The difficulty of this site was its mixed chemistry in a small space. Helices offered a lysine, a histidine and an exposed tyrosine, while the neighbouring loops carried several aspartates and a proline. A binder therefore had to manage charges of both signs and still find enough greasy and aromatic surface to rest on. The target was an XRE family transcriptional regulator from Priestia, a family known for helix-turn-helix DNA binding. The binder was an antibody Fv, with its heavy chain written HC and its light chain LC, each numbered sequentially. Every structure and every binding call here was predicted by computation; nothing was measured.

Target sequence: MLWQEKAKTKLGKFLHKYDIPQSELHKWTNKYVSQTMISRMCVEKEYTPTTDKVNAILKALRKYVDNDVTYEDFWM

Starting binder sequence: VH: EVQLQQSGAELVKPGASVKLSCKASGYTFTFNPIHWVKQRPGQGLEWIGLIGRYSGYTYYNEKFKTRATLTVDKSSSTAYMQLSSLTSEDSAVYYCARLIAKRTSDIFDVWGTGTTVTVSS VL: QIVLTQSPALMAASPGEKVTITCSVSSSVSTRNLHWYQQKSETSPKPWIYGTSNLASGVPIRFSGSGSGTSYSLTISSLEAEDAATYYCQQVYEDPFTFGGGTKLEIK

Structure prediction before any mutation:
Amino acid sequence: MLWQEKAKTKLGKFLHKYDIPQSELHKWTNKYVSQTMISRMCVEKEYTPTTDKVNAILKALRKYVDNDVTYEDFWM
Amino acid sequence: EVQLQQSGAELVKPGASVKLSCKASGYTFTFNPIHWVKQRPGQGLEWIGLIGRYSGYTYYNEKFKTRATLTVDKSSSTAYMQLSSLTSEDSAVYYCARLIAKRTSDIFDVWGTGTTVTVSS
Amino acid sequence: QIVLTQSPALMAASPGEKVTITCSVSSSVSTRNLHWYQQKSETSPKPWIYGTSNLASGVPIRFSGSGSGTSYSLTISSLEAEDAATYYCQQVYEDPFTFGGGTKLEIK
């Protein structure tokens, strides 16, 4: 069932796969990206976050999870 | 440097249980799940299951579900696997490994050194 | 579950020869989720090629990987003695994760 949750987006699937709580990702961005916004990024395929929010998420994931993640891993 | 240190070899009797450990070190706080893999000569590699270190969630290969139990001690960064009702078919090397995302790929980048379990009558 | 069938199970080749090992997958998987590991006697498997075609750190450029769908391969352009090992393909596309049966490569 690990890969079969009803995750809506690539980011949502990634957080689930690596057991990363949305609240931790929020903290990793120094609270710059709100938990509500992270939730939208995880469930709304059509949600288009602004560039600054995307960059904050990528910076956090690169620091704490995988230095090699890119925009294309989550938003294309 | 990231390491997964596994417990030492086990010699056990049929029907007994064994508890193997896998201690993670060398990296900052991480949520990478720990996976377990069995290797028997002639049978290759079999994935047993995984445990998430933050939530403790588990997922098992159906083949092992009734006899394997995965647990984690967050305070020591140690994952455990208990195998019960051992038979000679459980004689194998058991590895723990972490799964990471690496640029569009999910790989087992770090493997433990393995624990040899010998089940003898 | 997805079955990976490696061919050949055992082979021997001379230094300098081109070696190709294949991995046939029972249903289509994503190329990013097909990996190769090298294992030498009495050691842990090591990541070797990940995501079908990306060499892991320290892997010589004589190694390459290719494939898509249900058919994948690992190629050594010019075999060296140190390449003697067992090679496993793996899929992590769906649970349970599965491995090929291995290809043991020996030097003549």

In the starting model, HC did most of the work. HC F31 lay against target E24 and HC P33 against target Y18. HC Y54 and S55 hydrogen-bonded to target D19, HC A101 sat among target F14, Y18 and D66, and HC D106 paired with target K17. LC contributed mainly F97, against target W3.

Scored HC K102M/D106S. Verdict: a predicted loss, so the start remained the incumbent. HC D106 had formed a salt bridge with target K17 and a hydrogen bond to target Y18, while HC K102 only grazed target D66 and D68. The variant's binding pose was too uncertain to read new contacts. Neither replacement carries a charge, so lost charge pairing may have contributed, but the two edits were not separated.

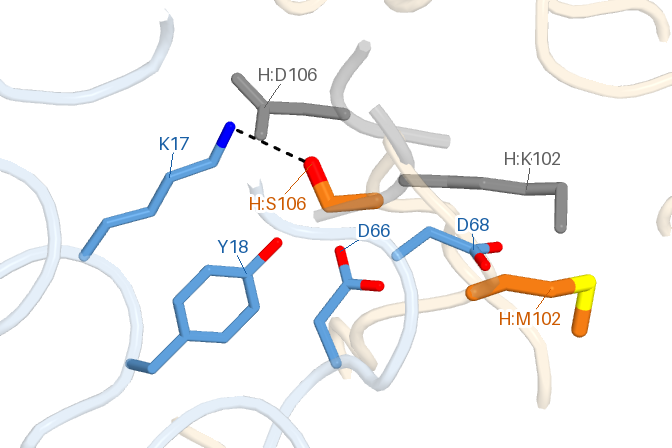
HC K102M/D106S near target K17, Y18, D66 and D68, with the old side chains in gray, the new ones in orange and the target's residues in blue. Dashes in these pictures mark polar contacts in a single prediction; the description keeps to bonds found in a majority of the models.

Quick pass on HC L50F/Y54F: predicted to hurt binding, and the start stood. HC L50 had rested on target L2. HC Y54 had touched target P21 and hydrogen-bonded to target D19 through its backbone, not its ring. No dependable pose emerged for the pair. Phenylalanine is bulkier than leucine and lacks tyrosine's hydroxyl, but the contacts did not show which change mattered.

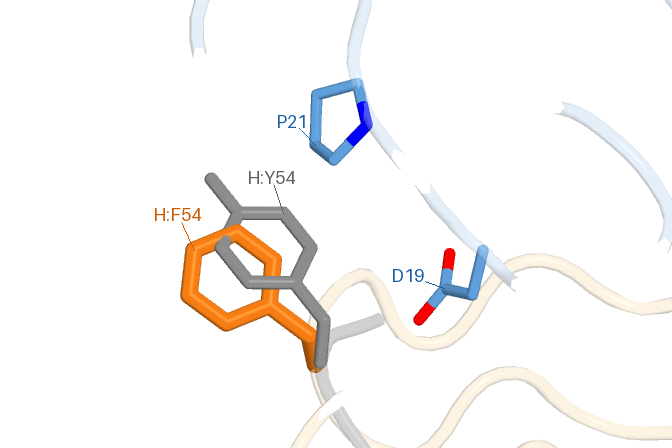
The HC Y54F edit beside target D19 and P21.

For the HC D106W/LC D95L variant, we expected binding to be weaker than the incumbent's, and it was set aside. HC D106 again stood to lose its salt bridge with target K17, this time to a large, uncharged ring. LC D95 had only light contact with target M1, L2 and Q4. With the new pose unresolved, tryptophan's size and its missing charge were both plausible causes, and the LC edit could not be excluded.

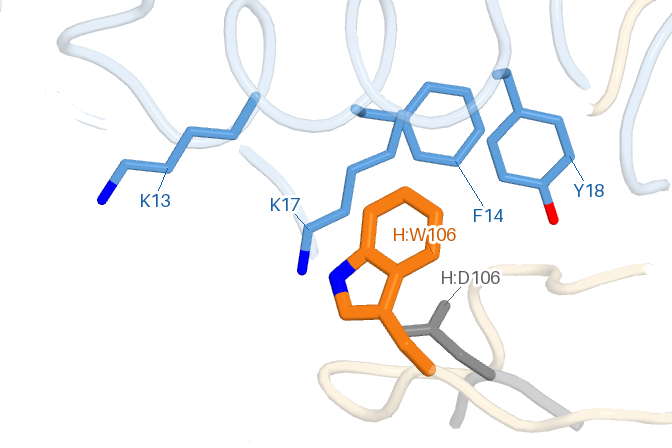
The HC D106W edit among target K13, F14, K17 and Y18.

Summary line: HC G52F/LC F97V and binding to the target. Predicted direction: downward, with the start kept. HC G52 had sat at the edge of target D19 with no side chain to accommodate, and LC F97 had lain against target W3. Phenylalanine may have been too bulky beside D19, while valine gave up an aromatic ring facing W3. The model placed neither residue reliably, so the blame stayed shared.

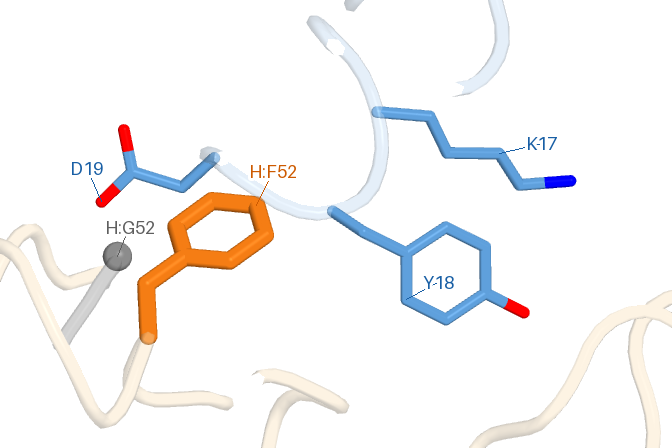
The HC G52F edit near target K17, Y18 and D19.

Entry note: the HC A101E variant of this binder was predicted to bind the target less tightly than the incumbent, which was retained. This was a single edit, so the result belonged to it alone. HC A101 had fitted against target F14, Y18 and D66, with a backbone hydrogen bond to Y18. Glutamate probably suited the spot poorly because it brought a negative charge towards D66. Its pose could not be trusted in detail.

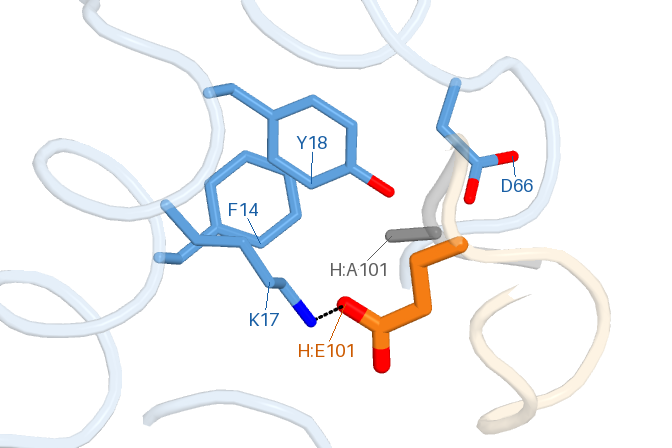
The HC A101E edit facing target F14, K17, Y18 and D66.

The HC T104K/D106P variant was thought to leave this binder far better able to bind the target, and it became the incumbent. HC T104 had hardly met target D73; K104 formed a salt bridge with D73, lay against D68 and D73, and made a backbone hydrogen bond to D66. HC P106 gave up the old salt bridge with target K17 and rested on target Y18 instead. HC L99 also reached Y18, although HC I100 and A101 lost their backbone hydrogen bonds to it. Lysine's positive charge among aspartates was the likeliest reason for the gain, though P106 arrived with it. The K17 salt bridge was evidently dispensable in this combination.

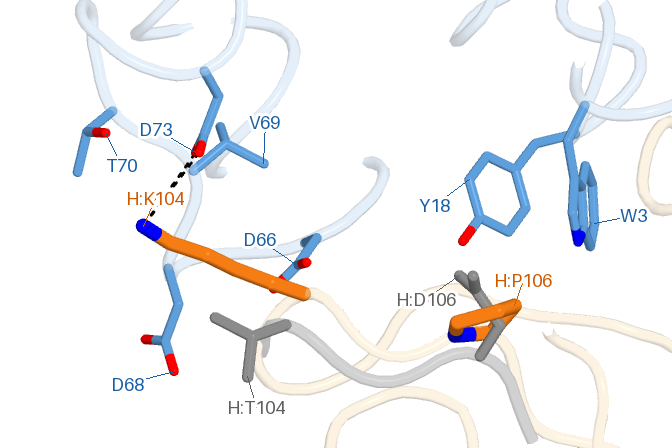
HC T104K/D106P near target W3, Y18, D66, D68, V69, T70 and D73, with the old binder laid onto the new pose.

Scored HC Y59V. Verdict: a predicted loss, leaving the incumbent unchanged. HC Y59 had touched target M1 and L2 and hydrogen-bonded to target H16; V59 held no steady contact. Valine has neither the hydroxyl nor the ring, which probably explained the drop. The contacts of HC L50 with target L2 and of LC F97 with target W3 disappeared too.

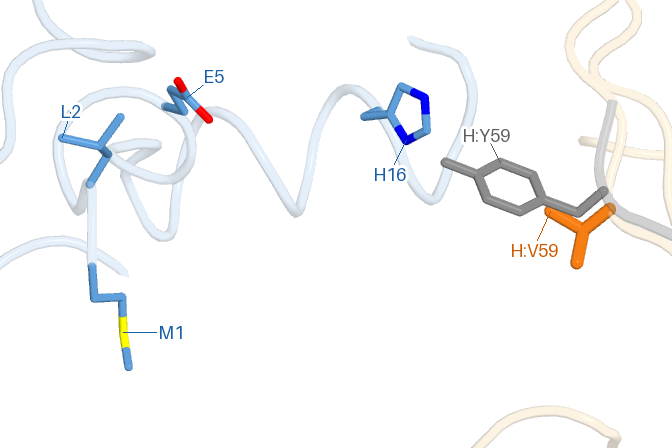
The HC Y59V edit near target M1, L2, E5 and H16.

Quick pass on HC L99I/A101I: predicted to hurt binding badly, so neither edit was carried forward. On paper, little was missing at the edited positions. HC I99 still met target Y18, and I101 kept Y18 and D66 while adding V65. Elsewhere, HC P106 came off Y18, HC L50 left target L2, and the backbone hydrogen bond of HC R103 moved from D66 to D68. The added bulk at 101 may have disturbed the loop, but the contacts did not account for so large a drop.

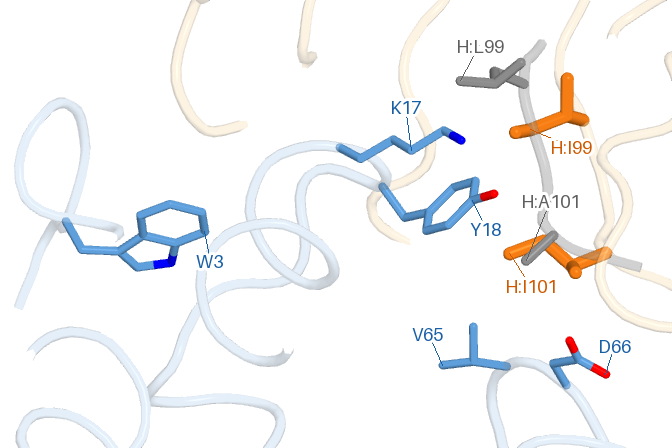
HC L99I/A101I near target W3, K17, Y18, V65 and D66.

For the HC F31A/P106V variant, we expected binding to be far weaker than the incumbent's, which was kept. HC F31 had covered target P21, E24 and W28, and HC P106 had rested on target Y18. Alanine removed a whole aromatic ring, a likely part of the cost. Valine is also greasy, yet it did not rescue the pair, and the lack of a reliable pose left its own effect unknown.

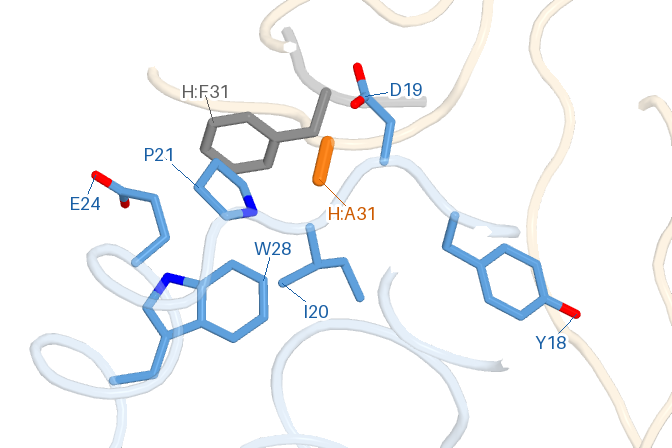
The HC F31A edit near target Y18, D19, I20, P21, E24 and W28.

Summary line: HC Y57T and binding to the target. Predicted direction: downward, and the incumbent held. Both the old tyrosine and the new threonine lay against target H16, so the change at this position looked modest. The contact between LC F97 and target W3 was lost. Threonine's smaller, non-aromatic side chain probably covered less of the target, which is only a partial explanation.

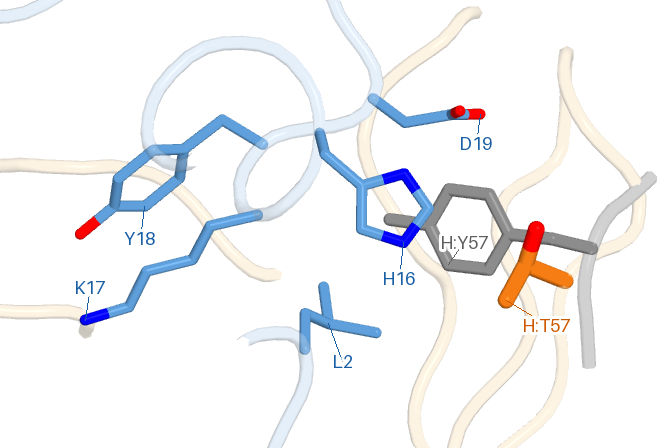
The HC Y57T edit near target L2, H16, K17, Y18 and D19.

Entry note: the HC I100W/LC F97D variant of this binder was predicted to bind the target far less tightly than the incumbent, and was dropped. HC I100 had only brushed target Y18, whereas LC F97 had lain against target W3. One edit added a large ring; the other exchanged a ring for a negative charge. Either could have been harmful, and without a settled pose the two could not be told apart.

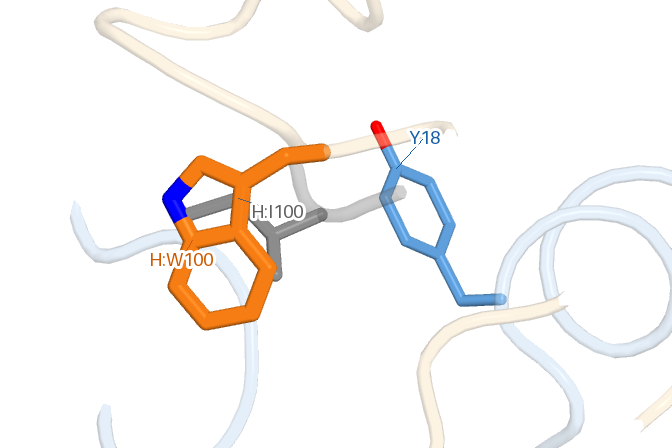
The HC I100W edit beside target Y18.

The HC I100V variant was thought to leave this binder better able to bind the target, and it became the new incumbent. The edit was alone, so the gain was its own. Even so, V100 brushed target Y18 just as I100 had, and HC L50 lost its contact with target L2. Valine is slightly smaller, which may have eased the loop, but the contacts gave no direct reason.

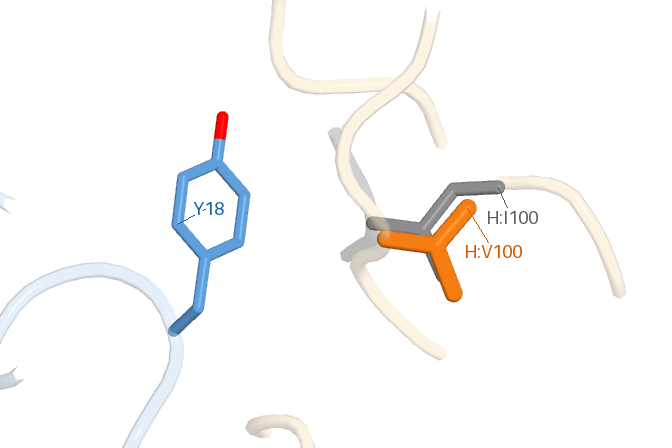
The HC I100V edit beside target Y18.

Scored HC R103Y/P106R. Verdict: a large predicted loss, with the incumbent retained. HC R103 had formed a salt bridge with target D68 and a backbone hydrogen bond to D66, while HC P106 had rested on target K17 and Y18. The double edit removed a positive charge facing an aspartate and placed another near a lysine, a plausible mismatch on both counts. The pose was unreliable, and the two effects were never split.

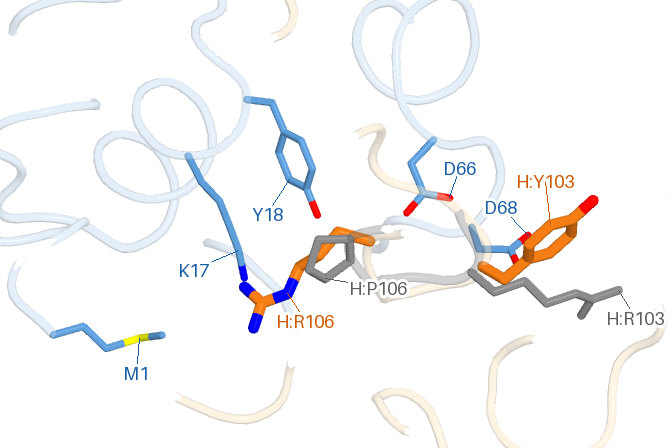
HC R103Y/P106R near target M1, K17, Y18, D66 and D68, with the variant laid onto the earlier design's pose.

Quick pass on HC I34L/F108Y: predicted to help binding, and both edits were carried forward. Neither position had a steady contact with the target before or after. Any benefit was presumably indirect, perhaps through packing within the antibody, but the contacts could not confirm that or divide the credit.

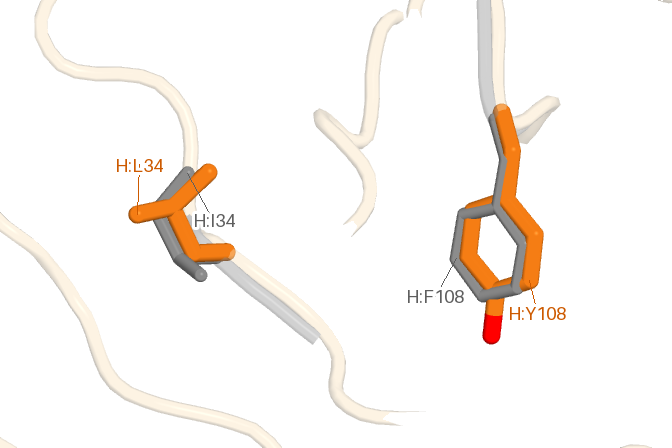
HC I34L/F108Y, with no target residue close enough to be drawn.

For the HC G52D/Y59V variant, we expected binding to be far weaker than the incumbent's, and the incumbent stood. HC G52 had skirted target D19, and HC Y59 had hydrogen-bonded to target H16. Aspartate probably brought unwelcome like charge towards D19. Y59V had already been predicted to weaken binding by itself, so G52D could not be given all the blame.

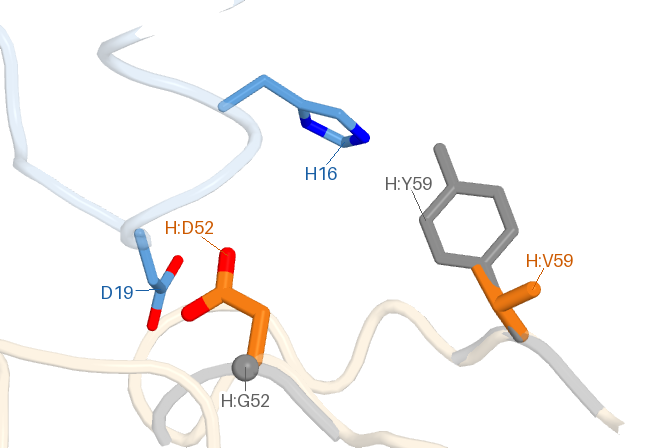
HC G52D/Y59V near target H16 and D19, with the variant laid onto the earlier design's pose.

The best design overall was therefore the start with HC I34L/I100V/T104K/D106P/F108Y, predicted to bind far more strongly than the start itself.

Final binder sequence: VH: EVQLQQSGAELVKPGASVKLSCKASGYTFTFNPLHWVKQRPGQGLEWIGLIGRYSGYTYYNEKFKTRATLTVDKSSSTAYMQLSSLTSEDSAVYYCARLVAKRKSPIYDVWGTGTTVTVSS VL: QIVLTQSPALMAASPGEKVTITCSVSSSVSTRNLHWYQQKSETSPKPWIYGTSNLASGVPIRFSGSGSGTSYSLTISSLEAEDAATYYCQQVYEDPFTFGGGTKLEIK

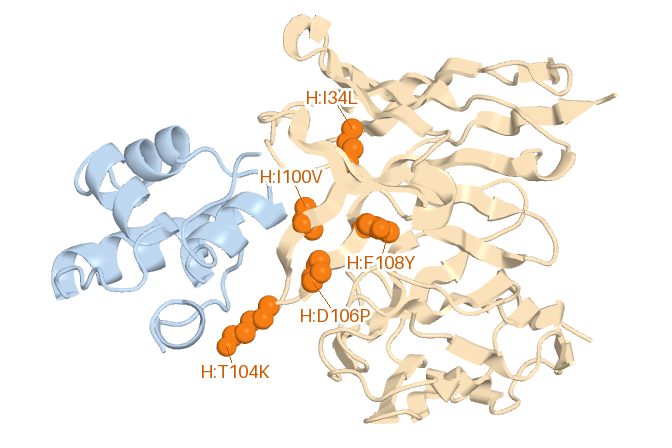
The whole final complex, with the target in pale blue, the binder in pale orange and the side chains that differ from the start as orange spheres.

For this target, the predictions favored positive charge opposite the acidic loops: HC K104 at D66, D68 and D73, and HC R103 at D66 and D68. K104 was tested only together with P106, and R103 was replaced only together with P106R. At HC 106, proline against target K17 and Y18 was the favored choice. Serine, tryptophan, valine and arginine all appeared in weaker variants, though always with a second edit.

The aromatic positions were worth keeping. HC Y59 reached H16, and HC Y57 reached H16, K17 and D19; valine at 59 and threonine at 57 each lost ground alone. HC F31, over P21 and E24, also looked valuable, on less certain evidence. HC 101 favored a small, uncharged residue: glutamate failed there alone, and isoleucine failed alongside L99I. At HC 100, valine was preferred to isoleucine, while tryptophan remained doubtful because it came with an LC edit. Glycine at HC 52 looked safest near D19, since both phenylalanine and aspartate appeared in weaker pairs. HC S55 and the backbones of R53 and Y54 also held D19, so that loop deserved caution.

LC had no listed contact in the final interface, although variants replacing F97 had fared poorly in combination. The things to avoid were negative charge near D19 or D66, extra bulk in the tight parts of the HC loops, and the loss of the tyrosines around H16.